# Shaping an antibody interface against a DUF4156 protein

The target is a DUF4156 domain-containing protein from unclassified Betaproteobacteria.

Target sequence: MYKVIPAVCLLLLSACAEPARTADSVRITFRSPGEFCEGTGRSIAIERYNMKSKGGALKEALERNNGVPVIDAITRAVYGSESKSETQAAAVGTKACLNYFRGR

Starting antibody Fv, with its heavy chain (HC) and light chain (LC) each numbered sequentially: VH: EVQLVESGGGLVQPGGSLRLSCAASGFTISDSPMHWVRQAPGKGLEWVARIDTSEGDTRYADSVKGRFTISADTSKNTAYLQMNSLRAEDTAVYYCARDAQLDDDTDEWKSYWGQGTLVTVSS VL: DIQMTQSPSSLSASVGDRVTITCRASQDLGPYGKLLLAWYQQKPGKAPKLLIYWASLLASGVPSRFSGSGSGTDFTLTISSLQPEDFATYYCQQEFYYRWTFGQGTKVEIK

All structures and effects on binding described here are computed predictions, not measurements.

## The CDR-H3 and CDR-L3 loops

The first variant is HC L102→K. In the starting design, this CDR-H3 leucine rests against target P33 and R102, and its backbone forms a hydrogen bond with the backbone of target F101.

The replacement is predicted to weaken binding, so the starting design remains the current lead. The lysine only grazes target F101, the binding orientation shifts, and the salt bridge from HC D107 to target R102 disappears. A positive charge is probably a poor substitute for a nonpolar group lying between a proline and an arginine.

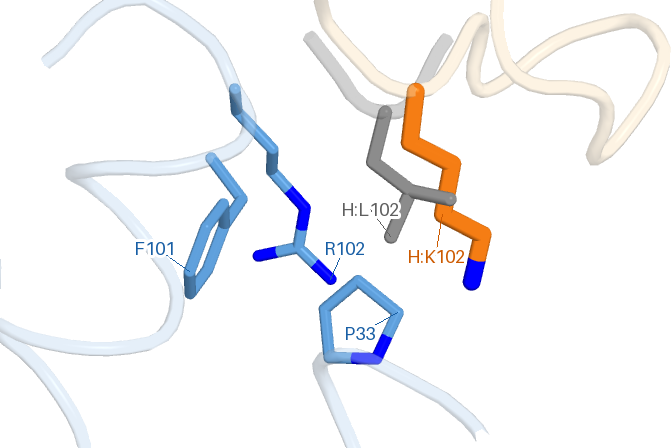
HC L102→K beside target P33, F101 and R102, with the old side chain in gray, the new one in orange and target residues in blue. Here and below, any dashes link polar atoms that lie close in one sampled model; the discussion ignores those that don't recur across predictions.

LC F96→L alters a CDR-L3 residue whose aromatic ring lies against target V68. This variant outperforms the starting design in silico and becomes the current lead. The leucine keeps the contact with target V68 and adds the neighboring G67. Its smaller side chain may follow this target loop more closely than a rigid ring can, while remaining hydrophobic.

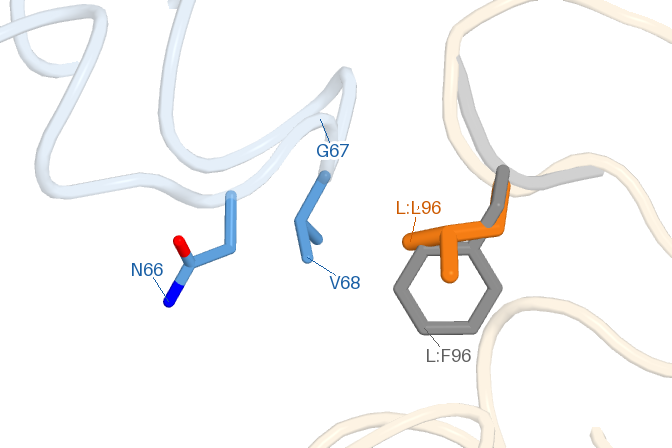
LC F96→L with target N66, G67 and V68.

In CDR-H3, HC D104→T replaces an aspartate that forms salt bridges with target R102 and R104. Predicted binding is essentially unchanged, and the current lead keeps its aspartate.

The threonine lies against target R102. HC Q101 gains a hydrogen bond to that arginine's backbone, while HC L102 loses its contact with it. The gains may offset the losses, a reminder that a salt bridge visible in a model can be dispensable.

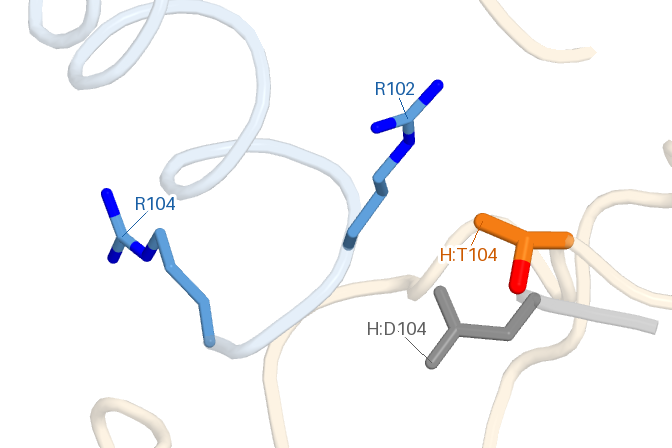
HC D104→T with target R102 and R104.

## The rim at CDR-H2 and CDR-L1

HC E55→D + LC P31→L changes two lightly engaged residues. The CDR-H2 glutamate skims target R76, and the CDR-L1 proline brushes target A23 and V26. The pair is strongly disfavored by the calculation and is set aside.

The aspartate finds no stable partner, and the leucine makes only faint contacts with target A23, D24, V26 and I28. Next to it, LC Y32 trades target F36 and T40 for I28. Losing the proline's rigidity could rearrange CDR-L1, but the effects of the two replacements cannot be separated.

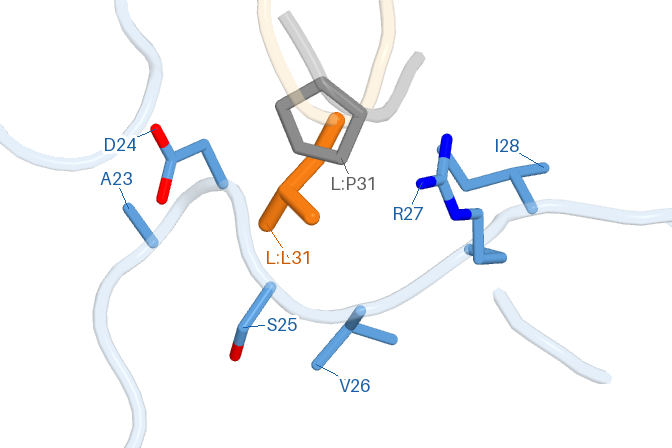
LC P31→L along the target stretch from A23 to I28.

## CDR-L3 and the target surface from N66 to D72

LC Y98→D replaces a tyrosine that contacts target P69 and D72 at the start of a helix and forms a hydrogen bond with D72. Predicted binding is weaker than for the current lead, so the tyrosine stays. The new aspartate still touches target P69, but it brings a negative charge close to D72. Repulsion probably takes the place of the hydrogen bond.

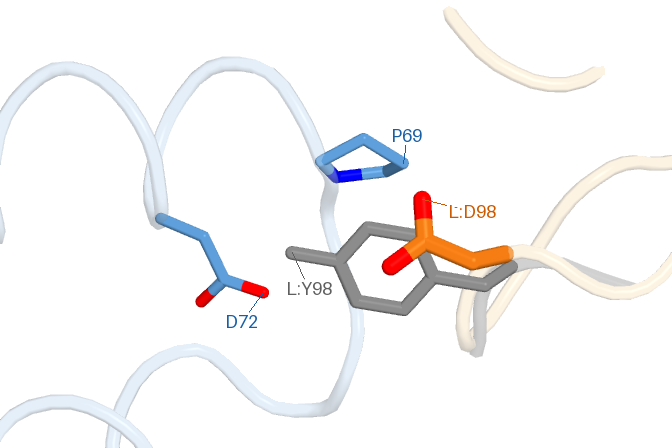
LC Y98→D with target P69 and D72.

LC Y98→R gives the opposite charge to the same position facing target P69 and D72. It underperforms the current lead in silico by a wide margin and is dropped.

The arginine does form a salt bridge with target D72, but it no longer covers P69. LC L96 also loses target G67 and V68, and LC Y97 loses its close fit against G67. Complementary charge apparently cannot make up for the ring and the neighboring contacts it may support.

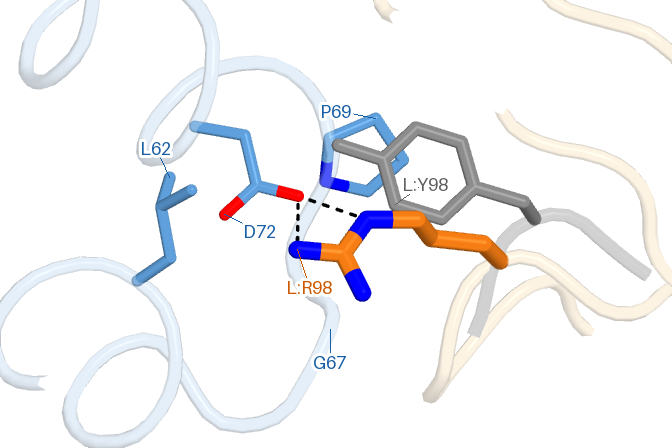
LC Y98→R with target L62, G67, P69 and D72.

LC L96→V shortens the leucine that sits against target G67 and V68. The replacement is predicted to weaken binding greatly, and the current lead retains leucine. Valine makes only glancing contact with target N66 and G67, and LC Y32 loses target F36.

Valine branches right next to the backbone and probably lacks the necessary reach. Of the three hydrophobic side chains compared here, the one of intermediate size seems to fit best.

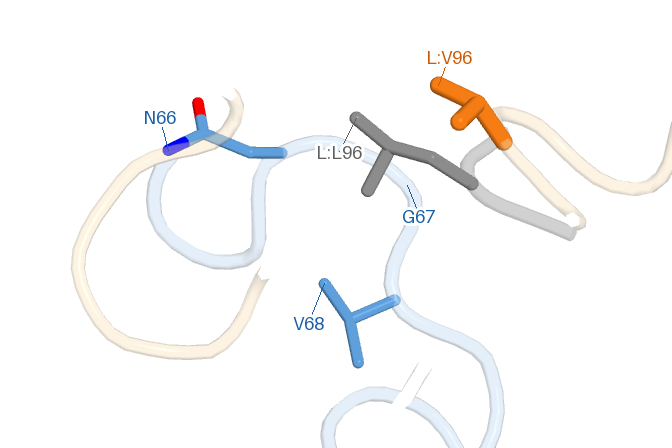
LC L96→V with target N66, G67 and V68.

## The hydrophobic patch under CDR-L1 and CDR-L2

LC Y32→F + LC W54→M changes two aromatic residues. The tyrosine contacts target F36, T40, I44, V68 and I71, while the tryptophan covers target F30, S32, P33, F36 and F101. Together the replacements are predicted to strengthen binding, and both join LC F96→L in the current lead.

The phenylalanine touches target I28, T40, I44, V68 and I71, and the methionine keeps target F30, P33 and F101. Nearby, LC K34 gains a contact with target F30 and a hydrogen bond to the backbone of target I28, which LC L35 now touches too. Removing a hydroxyl from a mostly nonpolar patch may help, as may exchanging a bulky ring for a flexible chain. Neither replacement can be credited alone.

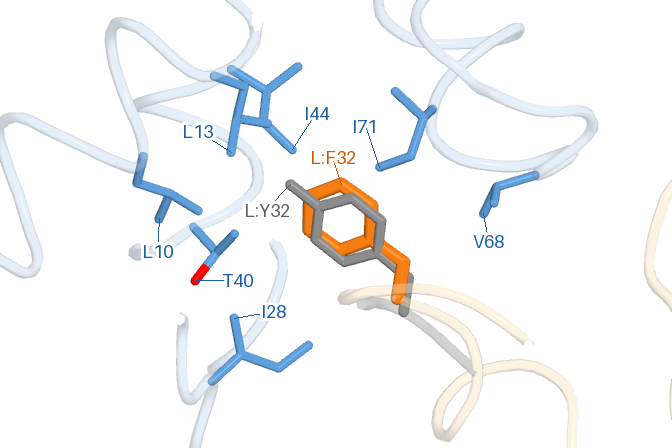
LC Y32→F with target residues including I28, T40, I44, V68 and I71.

## Around target R102 and D72

HC Q101→V replaces a glutamine that lies against target R102 and forms a hydrogen bond with its backbone. The variant is favored by the calculation, and the valine is carried forward in the current lead.

Valine keeps the contact with target R102, although its side chain cannot form a hydrogen bond. The backbone of HC D103 now bonds to that arginine, and LC L96 regains target G67. The branched side chain may restrict CDR-H3 to a shape that positions its neighbors well.

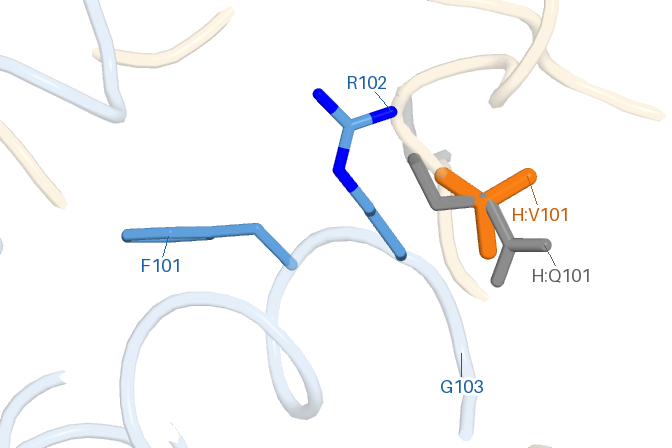
HC Q101→V with target F101, R102 and G103.

HC D107→Y + LC Y98→I replaces both an aspartate that forms a salt bridge with target R102 and the tyrosine that engages target P69 and D72. Predicted binding is far weaker, leaving the current lead as it is. The complex is modelled too uncertainly for new contacts to be read. Removing polar interactions from two loops at once is a plausible cause, though the share of each is unknown.

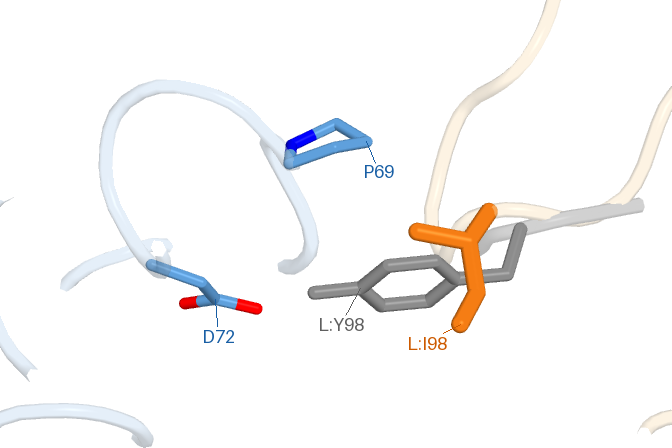
LC Y98→I with target P69 and D72.

## Light-chain loops along the target surface

LC G30→Q adds a side chain to a CDR-L1 glycine whose backbone forms a hydrogen bond with target R27. The calculation strongly disfavors it, so glycine is retained. The glutamine merely brushes target A23 and D24, the bond to R27 is gone, and LC F32 loses target F36. Glycine allows backbone angles that other residues adopt poorly, and this loop may depend on that freedom.

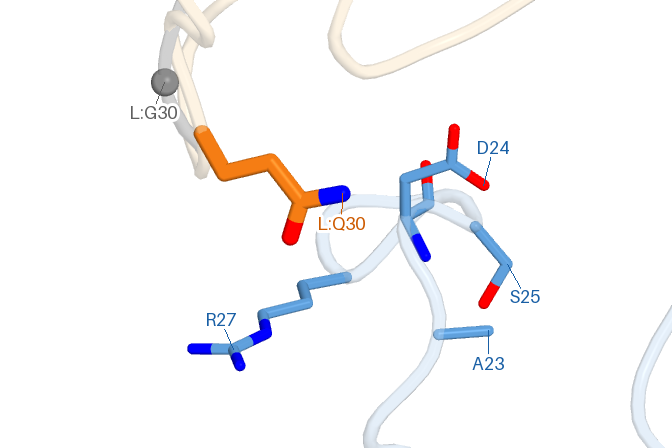
LC G30→Q with target A23, D24, S25 and R27.

LC L57→K + LC Y97→F involves CDR-L2 and CDR-L3. The leucine rests on target F30, S32 and P33, while the tyrosine contacts target N66 and G67 and shares a backbone hydrogen bond with G67. The pair underperforms in silico and is not adopted.

The phenylalanine preserves the tyrosine's contacts. The lysine instead leaves the leucine's partners to touch target R31 and bond to its backbone, and LC M54 loses target F101. This suggests that the lost nonpolar contacts in CDR-L2 are the cost, although neither replacement is tested alone.

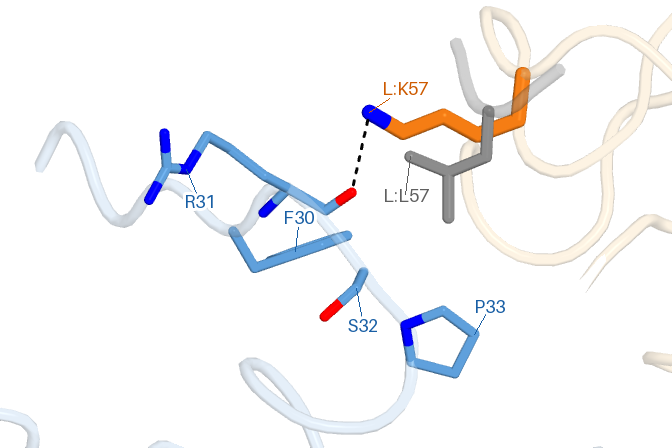
LC L57→K with target F30, R31, S32 and P33.

LC F32→I replaces a ring that, in the current lead, spans target D24, I28, F36, T40, I44, V68 and I71. Binding is predicted to weaken, and phenylalanine stays. The isoleucine reaches only target I28, F36 and I71, while LC L36 and LC L57 also lose contacts. Hydrophobic character alone seems insufficient, and a broad ring probably bridges this patch better.

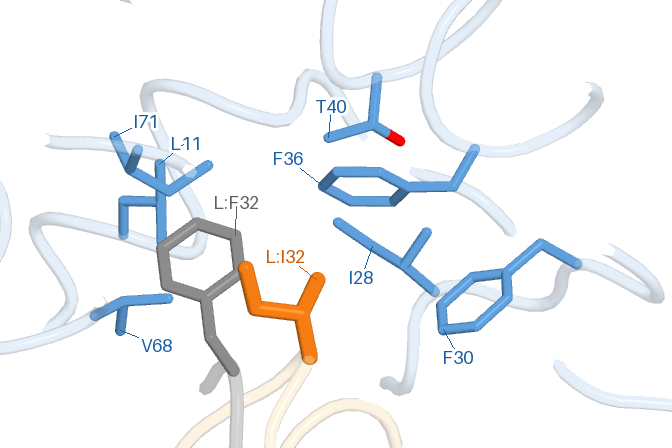
LC F32→I with target residues including I28, F36, T40, V68 and I71.

## Across the heavy-chain and light-chain contacts

HC V101→Q + LC F32→Y restores two starting residues, at the valine touching target R102 and the phenylalanine covering the patch around target I28, F36 and I71. The calculation disfavors this variant relative to the current lead, which stands.

The glutamine still contacts target R102, but the backbone bond from HC D103 is lost. The tyrosine keeps target I28, T40, I44 and V68 while giving up D24, F36 and I71. The result agrees with the earlier gains without showing how much each position contributes.

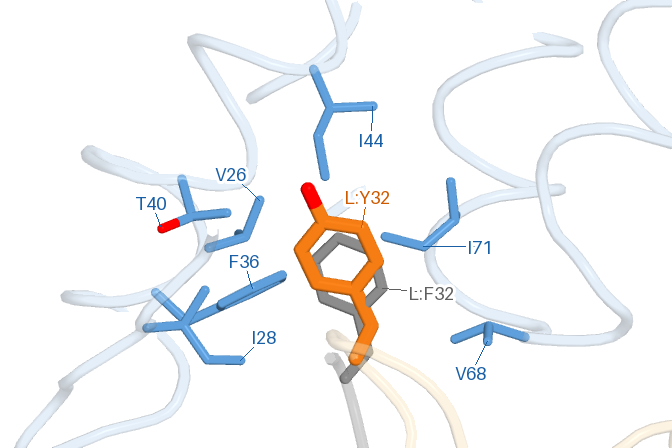
LC F32→Y with target residues including I28, F36, T40, I44, V68 and I71.

HC L102→P replaces the leucine that contacts target P33 and R102 and bonds through its backbone to target F101. Predicted binding is much weaker, and the variant is discarded.

The proline retains only the contact with target R102. HC D103 loses its backbone bond to that arginine, and HC D104 loses its salt bridge with target R104. Proline has no amide hydrogen to donate and constrains the backbone, so it probably disrupts both the pairing with target F101 and the surrounding loop.

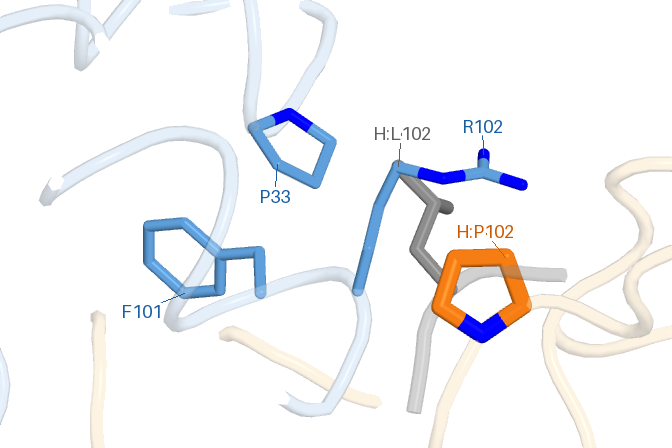
HC L102→P with target P33, F101 and R102.

LC K34→G + LC E95→Y replaces a lysine lying against target F30 and a glutamate in marginal contact with target P69. The variant performs about as well as the current lead in silico and is not carried forward.

The tyrosine settles against target P69, while the glycine only skims target I28. New interactions appear, including a hydrogen bond from HC D99 to target Y100, but LC F32 loses target I28 and F36, and HC V101 loses target R102. These changes may roughly cancel.

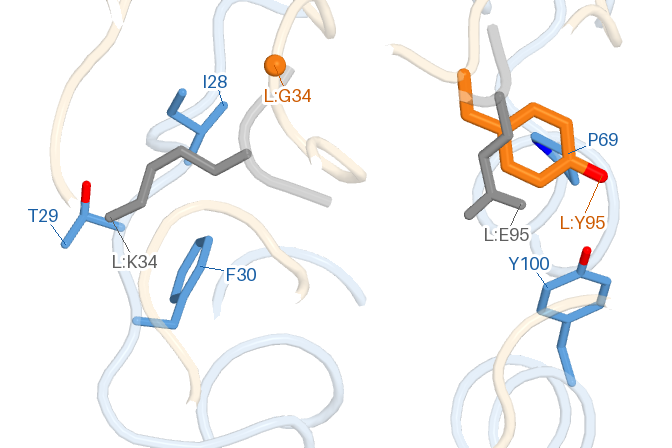
LC K34→G + LC E95→Y with target I28, T29, F30, P69 and Y100.

HC D107→I changes just the aspartate paired with target R102. The replacement is predicted to weaken binding, so the aspartate remains. The isoleucine makes no lasting contact, and HC L102 and HC D103 lose their hold on target R102, although HC D104 gains a close contact with it. The salt bridge from HC D107 may help position the arginine for the rest of the loop.

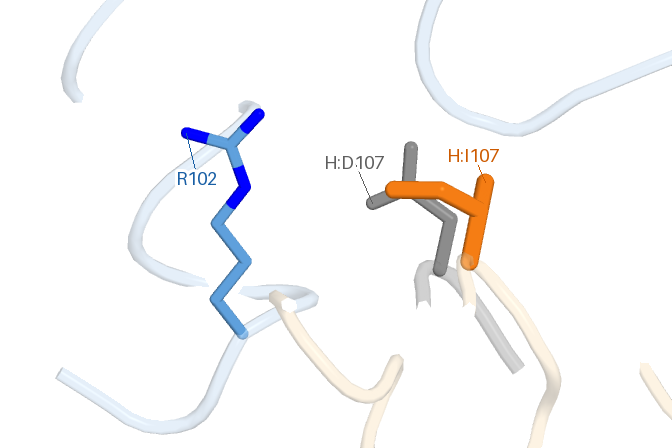
HC D107→I with target R102.

HC D104→W + LC P31→V replaces the aspartate that bridges target R102 and R104, along with the proline now resting on target D24 and S25. The variant underperforms severely in silico and is rejected.

No reliable arrangement of the complex emerges, so contacts cannot explain the result. The tryptophan may be too bulky for a position that tolerates threonine, CDR-L1 may need its proline, or both may be true.

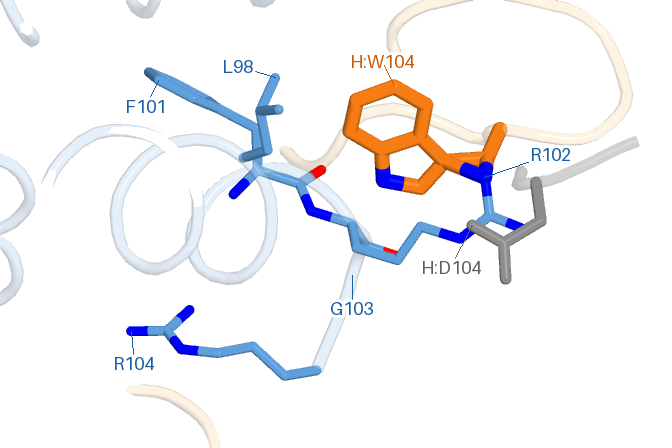
HC D104→W with target L98, F101, R102, G103 and R104.

## The interface as a whole

The best design carries HC Q101→V + LC Y32→F + LC W54→M + LC F96→L. Its predicted binding is far stronger than that of the starting design, and its interface is modelled with confidence.

Final sequence: VH: EVQLVESGGGLVQPGGSLRLSCAASGFTISDSPMHWVRQAPGKGLEWVARIDTSEGDTRYADSVKGRFTISADTSKNTAYLQMNSLRAEDTAVYYCARDAVLDDDTDEWKSYWGQGTLVTVSS VL: DIQMTQSPSSLSASVGDRVTITCRASQDLGPFGKLLLAWYQQKPGKAPKLLIYMASLLASGVPSRFSGSGSGTDFTLTISSLQPEDFATYYCQQELYYRWTFGQGTKVEIK

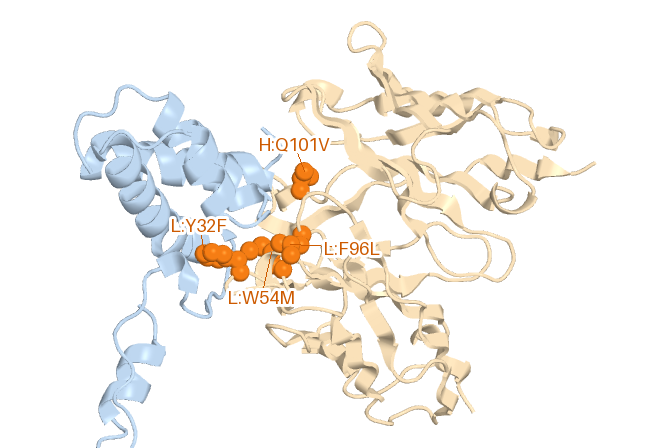
The final complex, with the target in pale blue, the binder in pale orange and side chains that differ from the start as orange spheres.

On the target's hydrophobic face, the predictions favor nonpolar side chains of suitable shape. Phenylalanine at LC 32 spans target I28, F36, I44, V68 and I71 and fares better than isoleucine. Methionine at LC 54 and leucine at LC 57 cover target F30 and P33, though the evidence for both comes from paired replacements. Along target G67 to D72, the calculation prefers leucine at LC 96 to phenylalanine or valine, and tyrosine at LC 98 to either charge.

Around target F101 and R102, the favored CDR-H3 has a compact valine at HC 101, a leucine with its backbone hydrogen bond at HC 102, and an aspartate at HC 107. The charge at HC 104 appears less important, since threonine does about as well.

The predictions argue against lysine or proline at HC 102 and against replacing the glycine at LC 30 with a side chain such as glutamine. They also suggest keeping LC P31, although it is only ever changed alongside another residue. Overall, they favor replacements that refine the nonpolar fit while preserving the backbone hydrogen bonds and the contacts of neighboring residues.